A binder for this site on the phage gp6-like head-tail connector protein of Enterobacterales had to fit a chemically mixed, largely helical surface. Aliphatic and aromatic side chains lay among small polar and acidic ones, so the problem was to cover nonpolar surface without stranding polar groups away from water. All structures and binding effects here were computed rather than measured, and may be mistaken.

Target sequence: MRTTRVTLRLSRAVSDVMLDDIKAIIPADALQVFINQLDETHYATLECIQTEQNCSLIASALVVWRLLGHIKSLTYRNGDVLRDVSDASQFQIFTMLRAPLTVLAVH

Starting binder, an 80-residue minibinder: NNLSPSEAALRRKIFKILTILAVLFMKKGAPIFPSEEEFEEFEKKEGPKQLKEVHEKLKGLSEEELDKIIEILQKILDAA

Folding the sequences together gives this model.
Amino acid sequence: MRTTRVTLRLSRAVSDVMLDDIKAIIPADALQVFINQLDETHYATLECIQTEQNCSLIASALVVWRLLGHIKSLTYRNGDVLRDVSDASQFQIFTMLRAPLTVLAVH
Amino acid sequence: NNLSPSEAALRRKIFKILTILAVLFMKKGAPIFPSEEEFEEFEKKEGPKQLKEVHEKLKGLSEEELDKIIEILQKILDAA
């Protein structure tokens, strides 16, 4: 069996505030961070091992970031499917993060 | 934002506490609802209200008090 990964793509504005927050809650050996200094919309790409616990932590972190006003939008992508999920509940976000090949853009 | 190092540390600790509480709610709160739809409705309406109330209480705490809370919550999360 392969361990799959969920991908978060953070804008620069979100990254400036939240990148250290996510690093503080996800085990370092489960998280890879890639920076593209030339792309302000997808400035940071985070790849995280897709365990139930990691997806729980990410879903919760996103809800807290939204509560604190740091997120303007959430966009779900899986293959050709693209959806605005800015108002998704915590459980809906968790479920999306558990799907294979999920990418969430956070702006 | 030009937060001082101590202000940034307090913000990160408050964020960590809120995040752990949200995980525990999802794990322990969901089974008490009759359906996933009722749980999701609670999450959308009541959950954010309760997290905001906790956030306001945490803002008044010292770094030492926040550290004690984090230690307790982390142990609960690890045991879950």

The binder's helix 1 lay along the target's helices, while helix 2 reached target Leu67, Leu68 and the Ser89–Phe91 stretch. Each round substituted binder residues in the parent sequence, the best design up to that point.

## Round 1

For the mutant Phe15→Thr/Lys44→Glu, predicted target binding was greatly diminished. In the parent sequence, Phe15 of helix 1 lay against target Asp21, Ile25, Ala61, Val64 and Trp65, and Lys44 of helix 2 met target Ser89. The variant could not be placed reliably, and the loss of the ring could not be separated from the charge reversal.

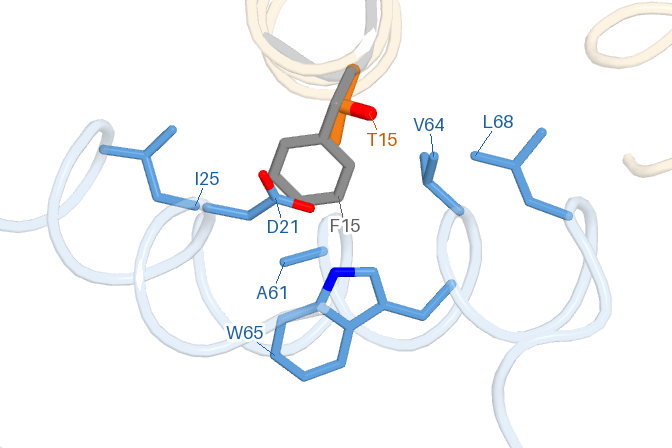
Phe15→Thr overlaid on the parent pose near target Asp21, Val64 and Trp65, with the old side chain gray, the new one orange and target residues blue. Here and below, any dashes link polar atoms that lie close in one sampled model; a bond that most other predictions lack is treated as absent in the text.

## Round 2

According to the structural model, Arg12→Ala/Ala30→Lys increased binding to the target. Arg12 had only grazed target Asp20 and Asp21, and alanine still brushed Asp21. Farther along helix 1, Lys30 reached target Phe91, where alanine had made no lasting contact. Lysine's methylene chain plausibly covered part of that ring, although neither substitution was tested alone. Both were carried forward.

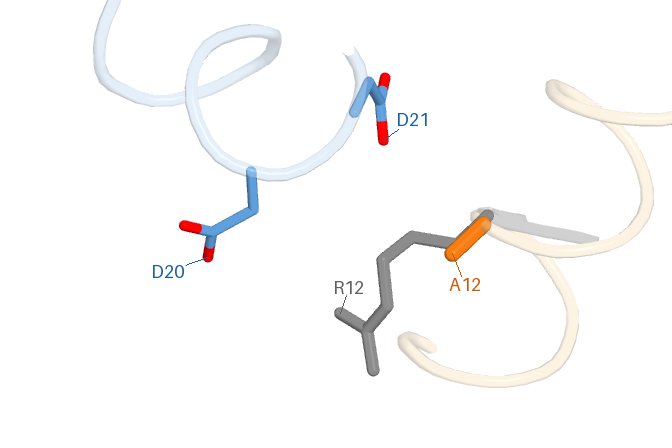
Arg12→Ala beside target Asp20 and Asp21.

## Round 3

The predicted effect of Ala22→Gln/Val23→Thr on binding was strongly negative. These helix 1 residues had formed a close seam, Ala22 against target Ser60 and Val23 against target Ser56 and Leu57, with backbone hydrogen bonds to target Gln90 and Ser60, respectively. No dependable complex emerged. Glutamine may have been too large, or threonine too polar beside the target's leucine.

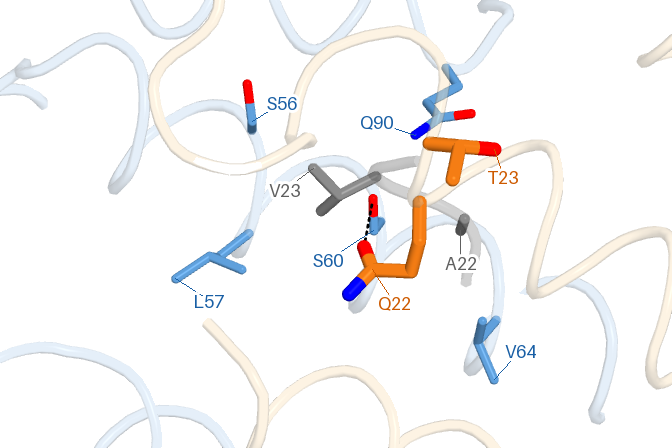
Ala22→Gln/Val23→Thr near target Ser56, Leu57, Ser60 and Gln90.

## Round 4

With Phe15→Thr, the binder was expected to bind less tightly. The ring had rested against target Asp21, Ala61, Val64 and Trp65, whereas threonine only skimmed Asp21, Val64, Trp65 and Leu68. A short, polar side chain apparently left this largely hydrophobic patch underfilled.

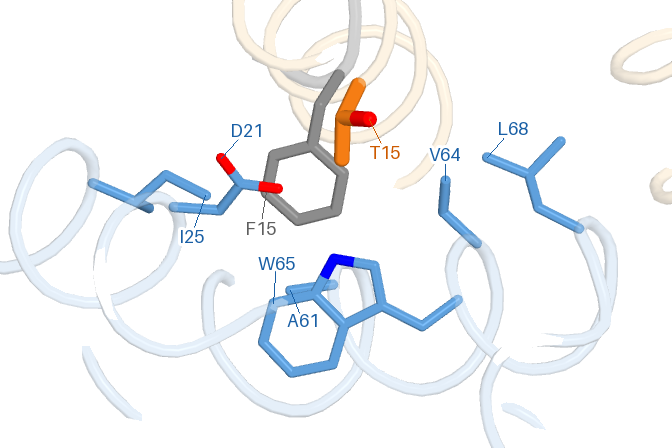
Phe15→Thr among target Asp21, Ala61, Val64, Trp65 and Leu68.

## Round 5

Thr19→Ile was computed against the parent sequence, and the outcome was negative for binding. Isoleucine kept threonine's contacts with target Ser60 and Ala61 and added Ile25 and Val64, while binder Glu36 reached target Phe91. These gains did not explain the loss, though the extra bulk may have fitted poorly against such small target residues.

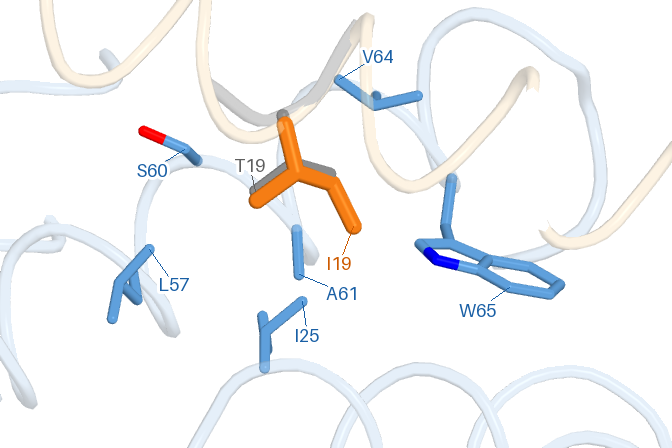
Thr19→Ile near target Ile25, Ser60, Ala61 and Val64.

## Round 6

Introduced into the parent sequence, Phe15→Tyr/Glu43→Lys produced a large predicted loss in binding. Glu43, on helix 2, had hydrogen-bonded to target Ser89 and the backbone of target Phe91. The variant's position on the target was unresolved. Lysine cannot replace a carboxylate as a hydrogen-bond acceptor, and tyrosine brought a hydroxyl to the patch around target Val64 and Trp65; either could have been responsible.

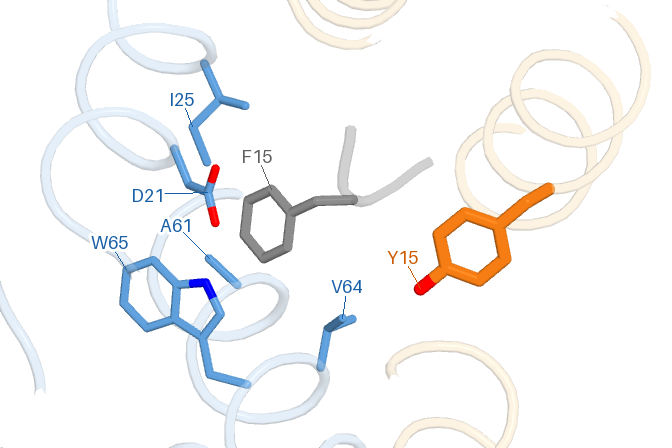
Phe15→Tyr overlaid on the parent pose near target Asp21, Ala61, Val64 and Trp65.

## Round 7

For the mutant Leu51→Val/His55→Tyr, modelled target binding was diminished. Both helix 2 positions kept their partners, target Leu67 and Leu68, respectively. Elsewhere, binder Lys27 lost a hydrogen bond to target Gln53 and binder Glu36 gained contact with target Phe91. The local contacts offered no clear cause.

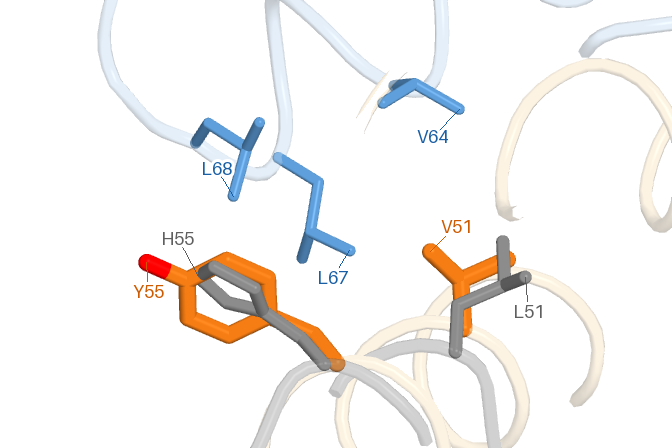
Leu51→Val/His55→Tyr beside target Val64, Leu67 and Leu68.

## Round 8

According to the structural model, Lys52→Ser increased binding to the target. Lysine had leaned on target Leu67, which serine scarcely reached, and binder Leu51 also loosened from it. Meanwhile, binder Glu36 and Glu40 met target Phe91, with Glu40 also contacting target Gln92. Shortening the side chain may have let helix 2 settle toward that end of the site. Ser52 was carried forward.

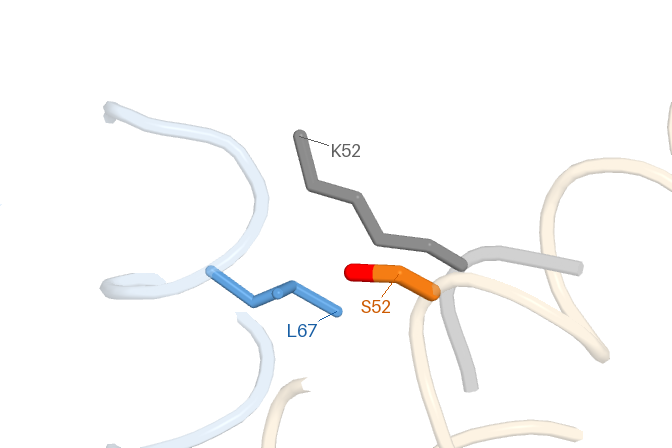
Lys52→Ser beside target Leu67.

## Round 9

The computed effect of Leu51→Val on binding was strongly negative. Leucine had made only glancing contact with target Val64 and Leu67, and valine sat more firmly against Leu67, so the contacts did not account for the result. Leucine may instead have supported the binder's own fold.

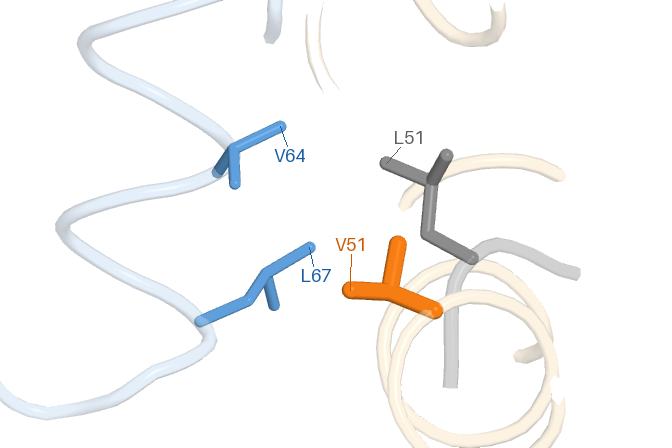
Leu51→Val beside target Val64 and Leu67.

## Round 10

With Leu18→Ile/Leu51→Tyr, the binder was expected to bind much less tightly. Ile18, on helix 1, still met target Val64, but Tyr51 found no stable partner. Helix 1 gained contacts, including a salt bridge from Lys27 to target Glu52, while binder Phe39 and Glu40 left target Phe91 and Glu40 left target Gln92. This suggested a shift at the expense of helix 2.

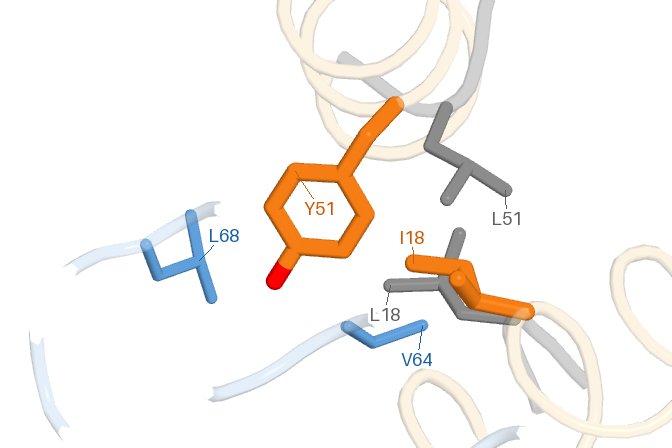
Leu18→Ile/Leu51→Tyr near target Val64 and Leu68, with the parent binder overlaid on the new pose.

## Round 11

Phe15→Thr was computed against the parent sequence, now carrying Ser52, and the outcome was negative for binding. Threonine again made only faint contact with the patch the ring had filled. Binder Arg11 gained a hydrogen bond to the backbone of target Val17, and binder Thr19 reached target Ile25, but these evidently did not compensate.

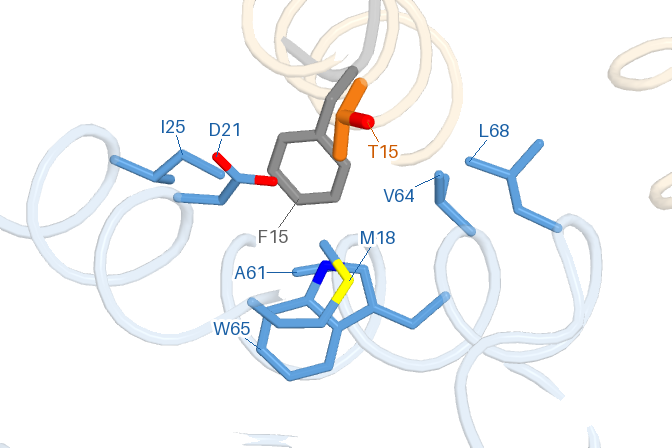
Phe15→Thr among target Asp21, Ile25, Ala61, Val64 and Trp65.

## Round 12

Introduced into the parent sequence, Leu18→Ile produced a large predicted loss in binding. Both isomers contacted target Val64, leaving the loss unexplained by contacts. Isoleucine branches closer to the backbone and favors helices less, which may have disturbed helix 1.

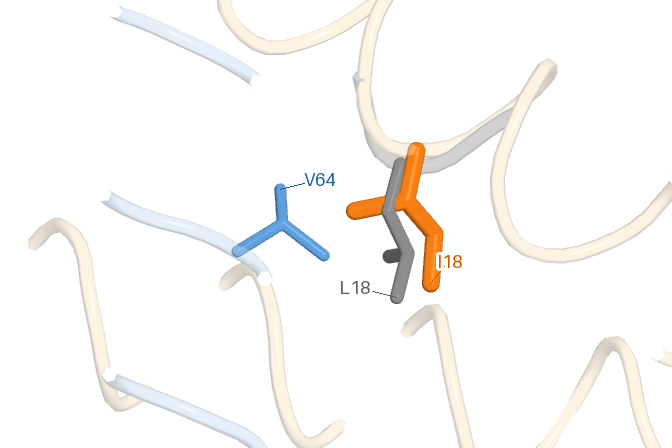
Leu18→Ile beside target Val64.

## Round 13

For the mutant Thr19→Ile, predicted target binding was greatly diminished. Isoleucine again extended to target Ile25 and Val64. This time binder Phe15, a helical turn away, left target Asp21, Ala61 and Val64 for Leu68 and His70. The larger residue appeared to crowd the ring out of its seat.

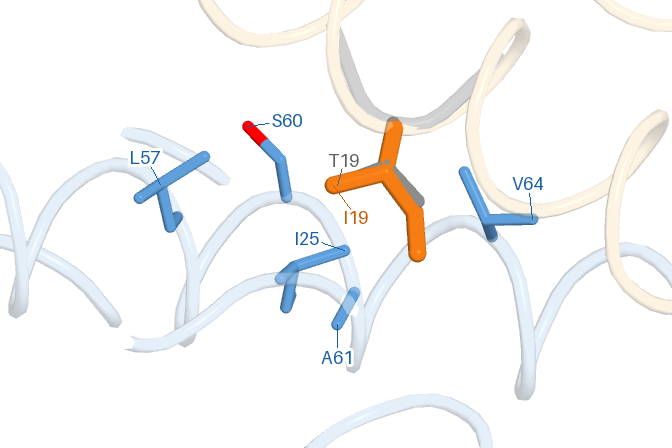
Thr19→Ile near target Ile25, Ser60, Ala61 and Val64.

## Round 14

According to the structural model, Phe15→Thr/Leu51→Tyr sharply decreased binding to the target. Of the ring's partners, Thr15 retained only target Trp65, while Tyr51 hydrogen-bonded to target Gln90. Binder Leu18 gained target Leu68, but binder Val23 and Met26 lost target Ser56, and Lys30 lost target Phe91. Helix 1 seemed to have slipped.

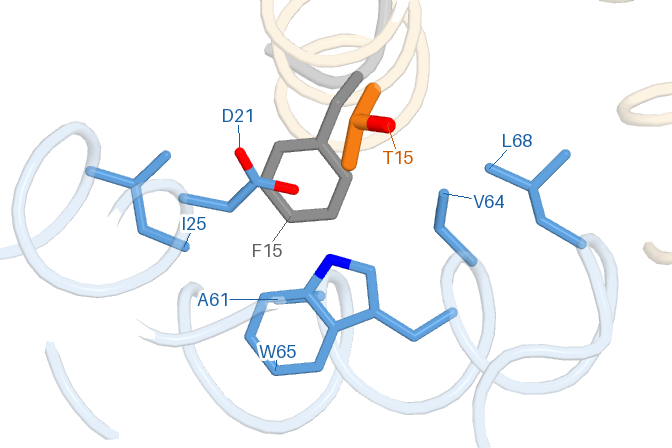
Phe15→Thr among target Asp21, Ala61, Val64 and Trp65.

## Round 15

The predicted effect of Leu51→Tyr on binding was strongly negative. Tyrosine lay against target Leu67, which leucine had only brushed. However, binder Glu43 traded its hydrogen bond to target Ser89 for simple contact, and binder Glu40 lost target Gln92. Accommodating the ring may have displaced helix 2.

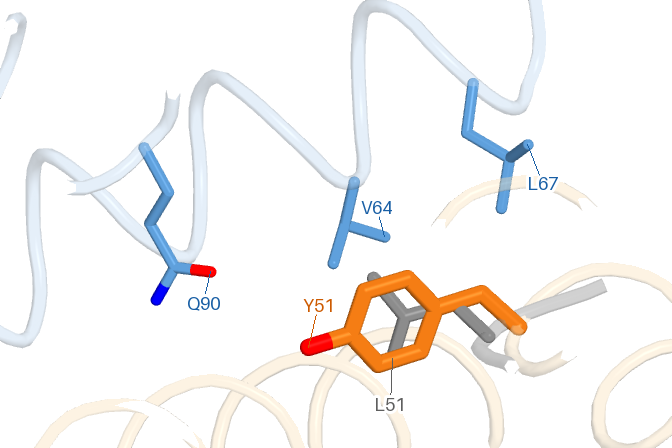
Leu51→Tyr near target Val64, Leu67 and Gln90.

## Round 16

With Lys30→Arg, the binder was expected to bind more tightly. Both residues contacted target Phe91, so the gain involved no new partner. Arginine's flat guanidinium group may have suited the aromatic ring better, through stacking or cation–π attraction. Arg30 was carried forward.

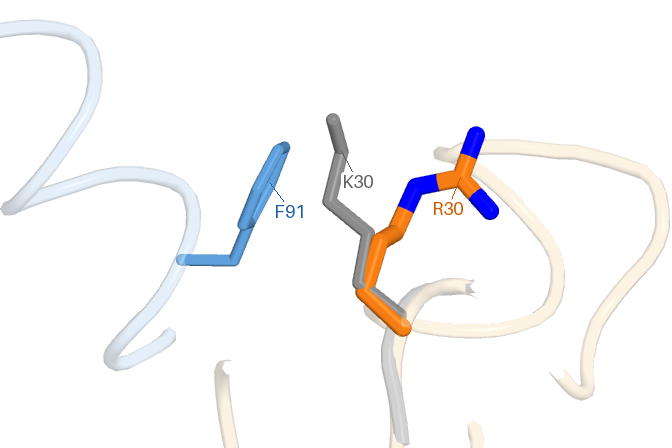
Lys30→Arg beside target Phe91.

## Round 17

Leu18→Ile/Thr19→Ile was computed against the parent sequence, and the outcome was strongly negative for binding. The original residues had covered target Val64, Ser60 and Ala61, but the variant gave no trustworthy complex. Each substitution had been unfavorable alone, and pairing them plausibly compounded the poor fit.

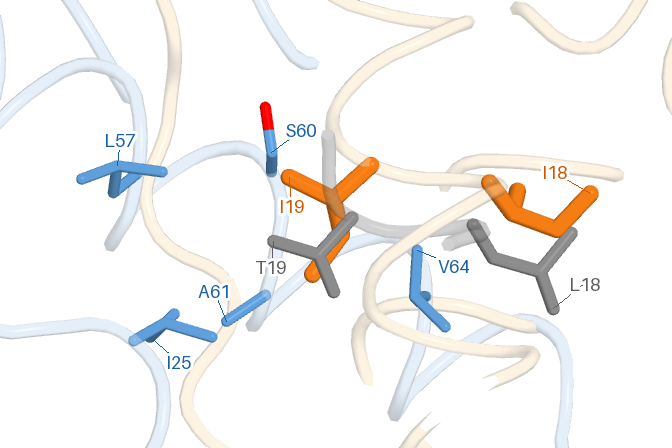
Leu18→Ile/Thr19→Ile overlaid on the parent pose near target Ser60, Ala61 and Val64.

## Round 18

Introduced into the parent sequence, Leu21→Asn/Ala22→Ser produced a large predicted loss in binding, and the variant could not be positioned with confidence. Binder Leu21 had no persistent target contact, so asparagine may have weakened the binder's own helix or core. Alternatively, serine's hydroxyl may not have fitted where Ala22 had met target Ser60 and Gln90.

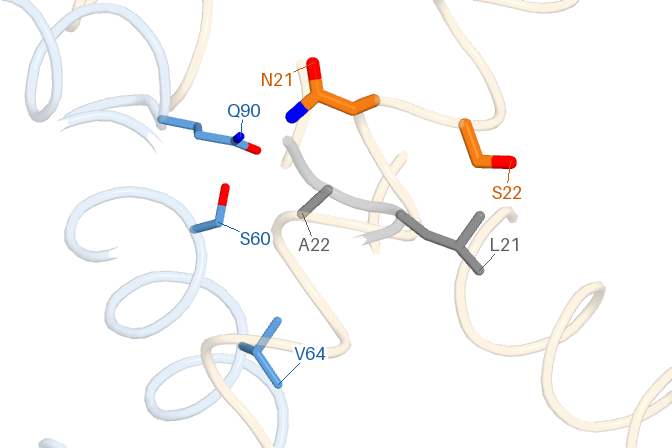
Leu21→Asn/Ala22→Ser overlaid on the parent pose near target Ser60, Val64 and Gln90.

## Round 19

For the mutant Leu51→Tyr, now alongside Arg30, modelled target binding was greatly diminished, and no reliable arrangement was found. Leucine had hardly reached target Val64 and Leu67, so its intolerance of both smaller and larger replacements again suggested a structural role.

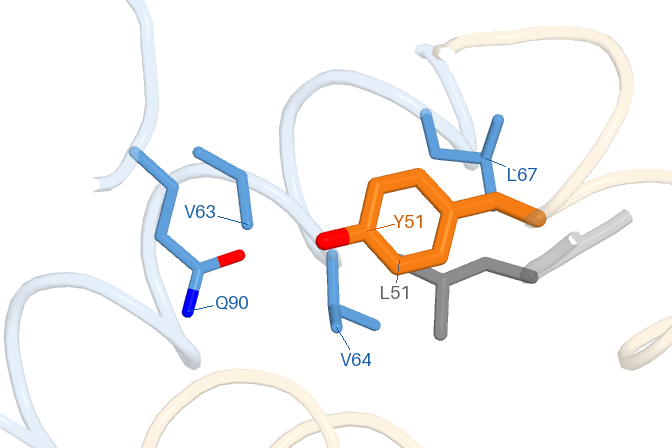
Leu51→Tyr overlaid on the parent pose near target Val64, Leu67 and Gln90.

## Resulting design

The best design came from round 16 and carried Arg12→Ala/Ala30→Arg/Lys52→Ser. Its predicted binding was far better than that of the starting binder, and its interface was modelled with confidence.

Final binder: NNLSPSEAALRAKIFKILTILAVLFMKKGRPIFPSEEEFEEFEKKEGPKQLSEVHEKLKGLSEEELDKIIEILQKILDAA

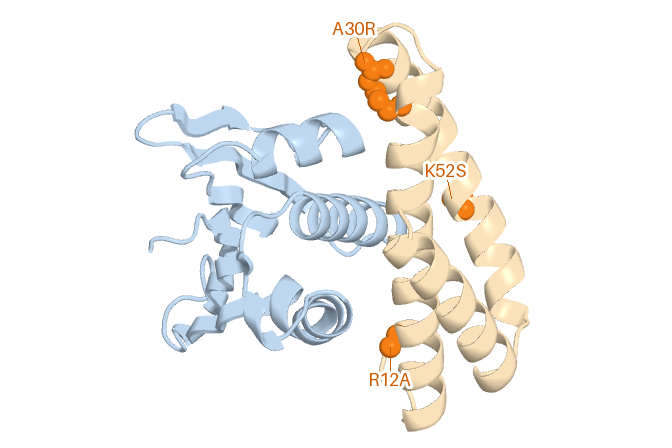
The whole final complex, with the target pale blue, the binder pale orange and side chains that differ from the start as orange spheres.

Along helix 1, the predictions favored a large nonpolar ring at position 15 for target Ala61, Val64 and Trp65, leucine at 18 against target Val64, and compact residues at 19, 22 and 23 facing target Ser56–Ala61. Salt bridges from binder Arg11 to target Asp21 and from binder Lys27 to target Glu52 flanked this core, though neither position was varied.

Target Phe91 formed the other center, surrounded by binder Met26, Arg30, Glu36, Phe39, Glu40 and Glu43. The models preferred arginine to lysine at 30 and retained Glu40 and Glu43 as hydrogen-bonding partners for target Ser89–Gln92. Near target Leu67, they favored serine over lysine at 52 and leucine at 51, despite their slight contact.

The predictions argued against threonine at 15, isoleucine at 18 or 19, and valine or tyrosine at 51. Polar replacements at 21–23 and lysine at 43 were also disfavored, but were tested only in pairs. Added hydrophobic contact was not enough on its own: the favored side chains appeared to be those that kept both helices seated.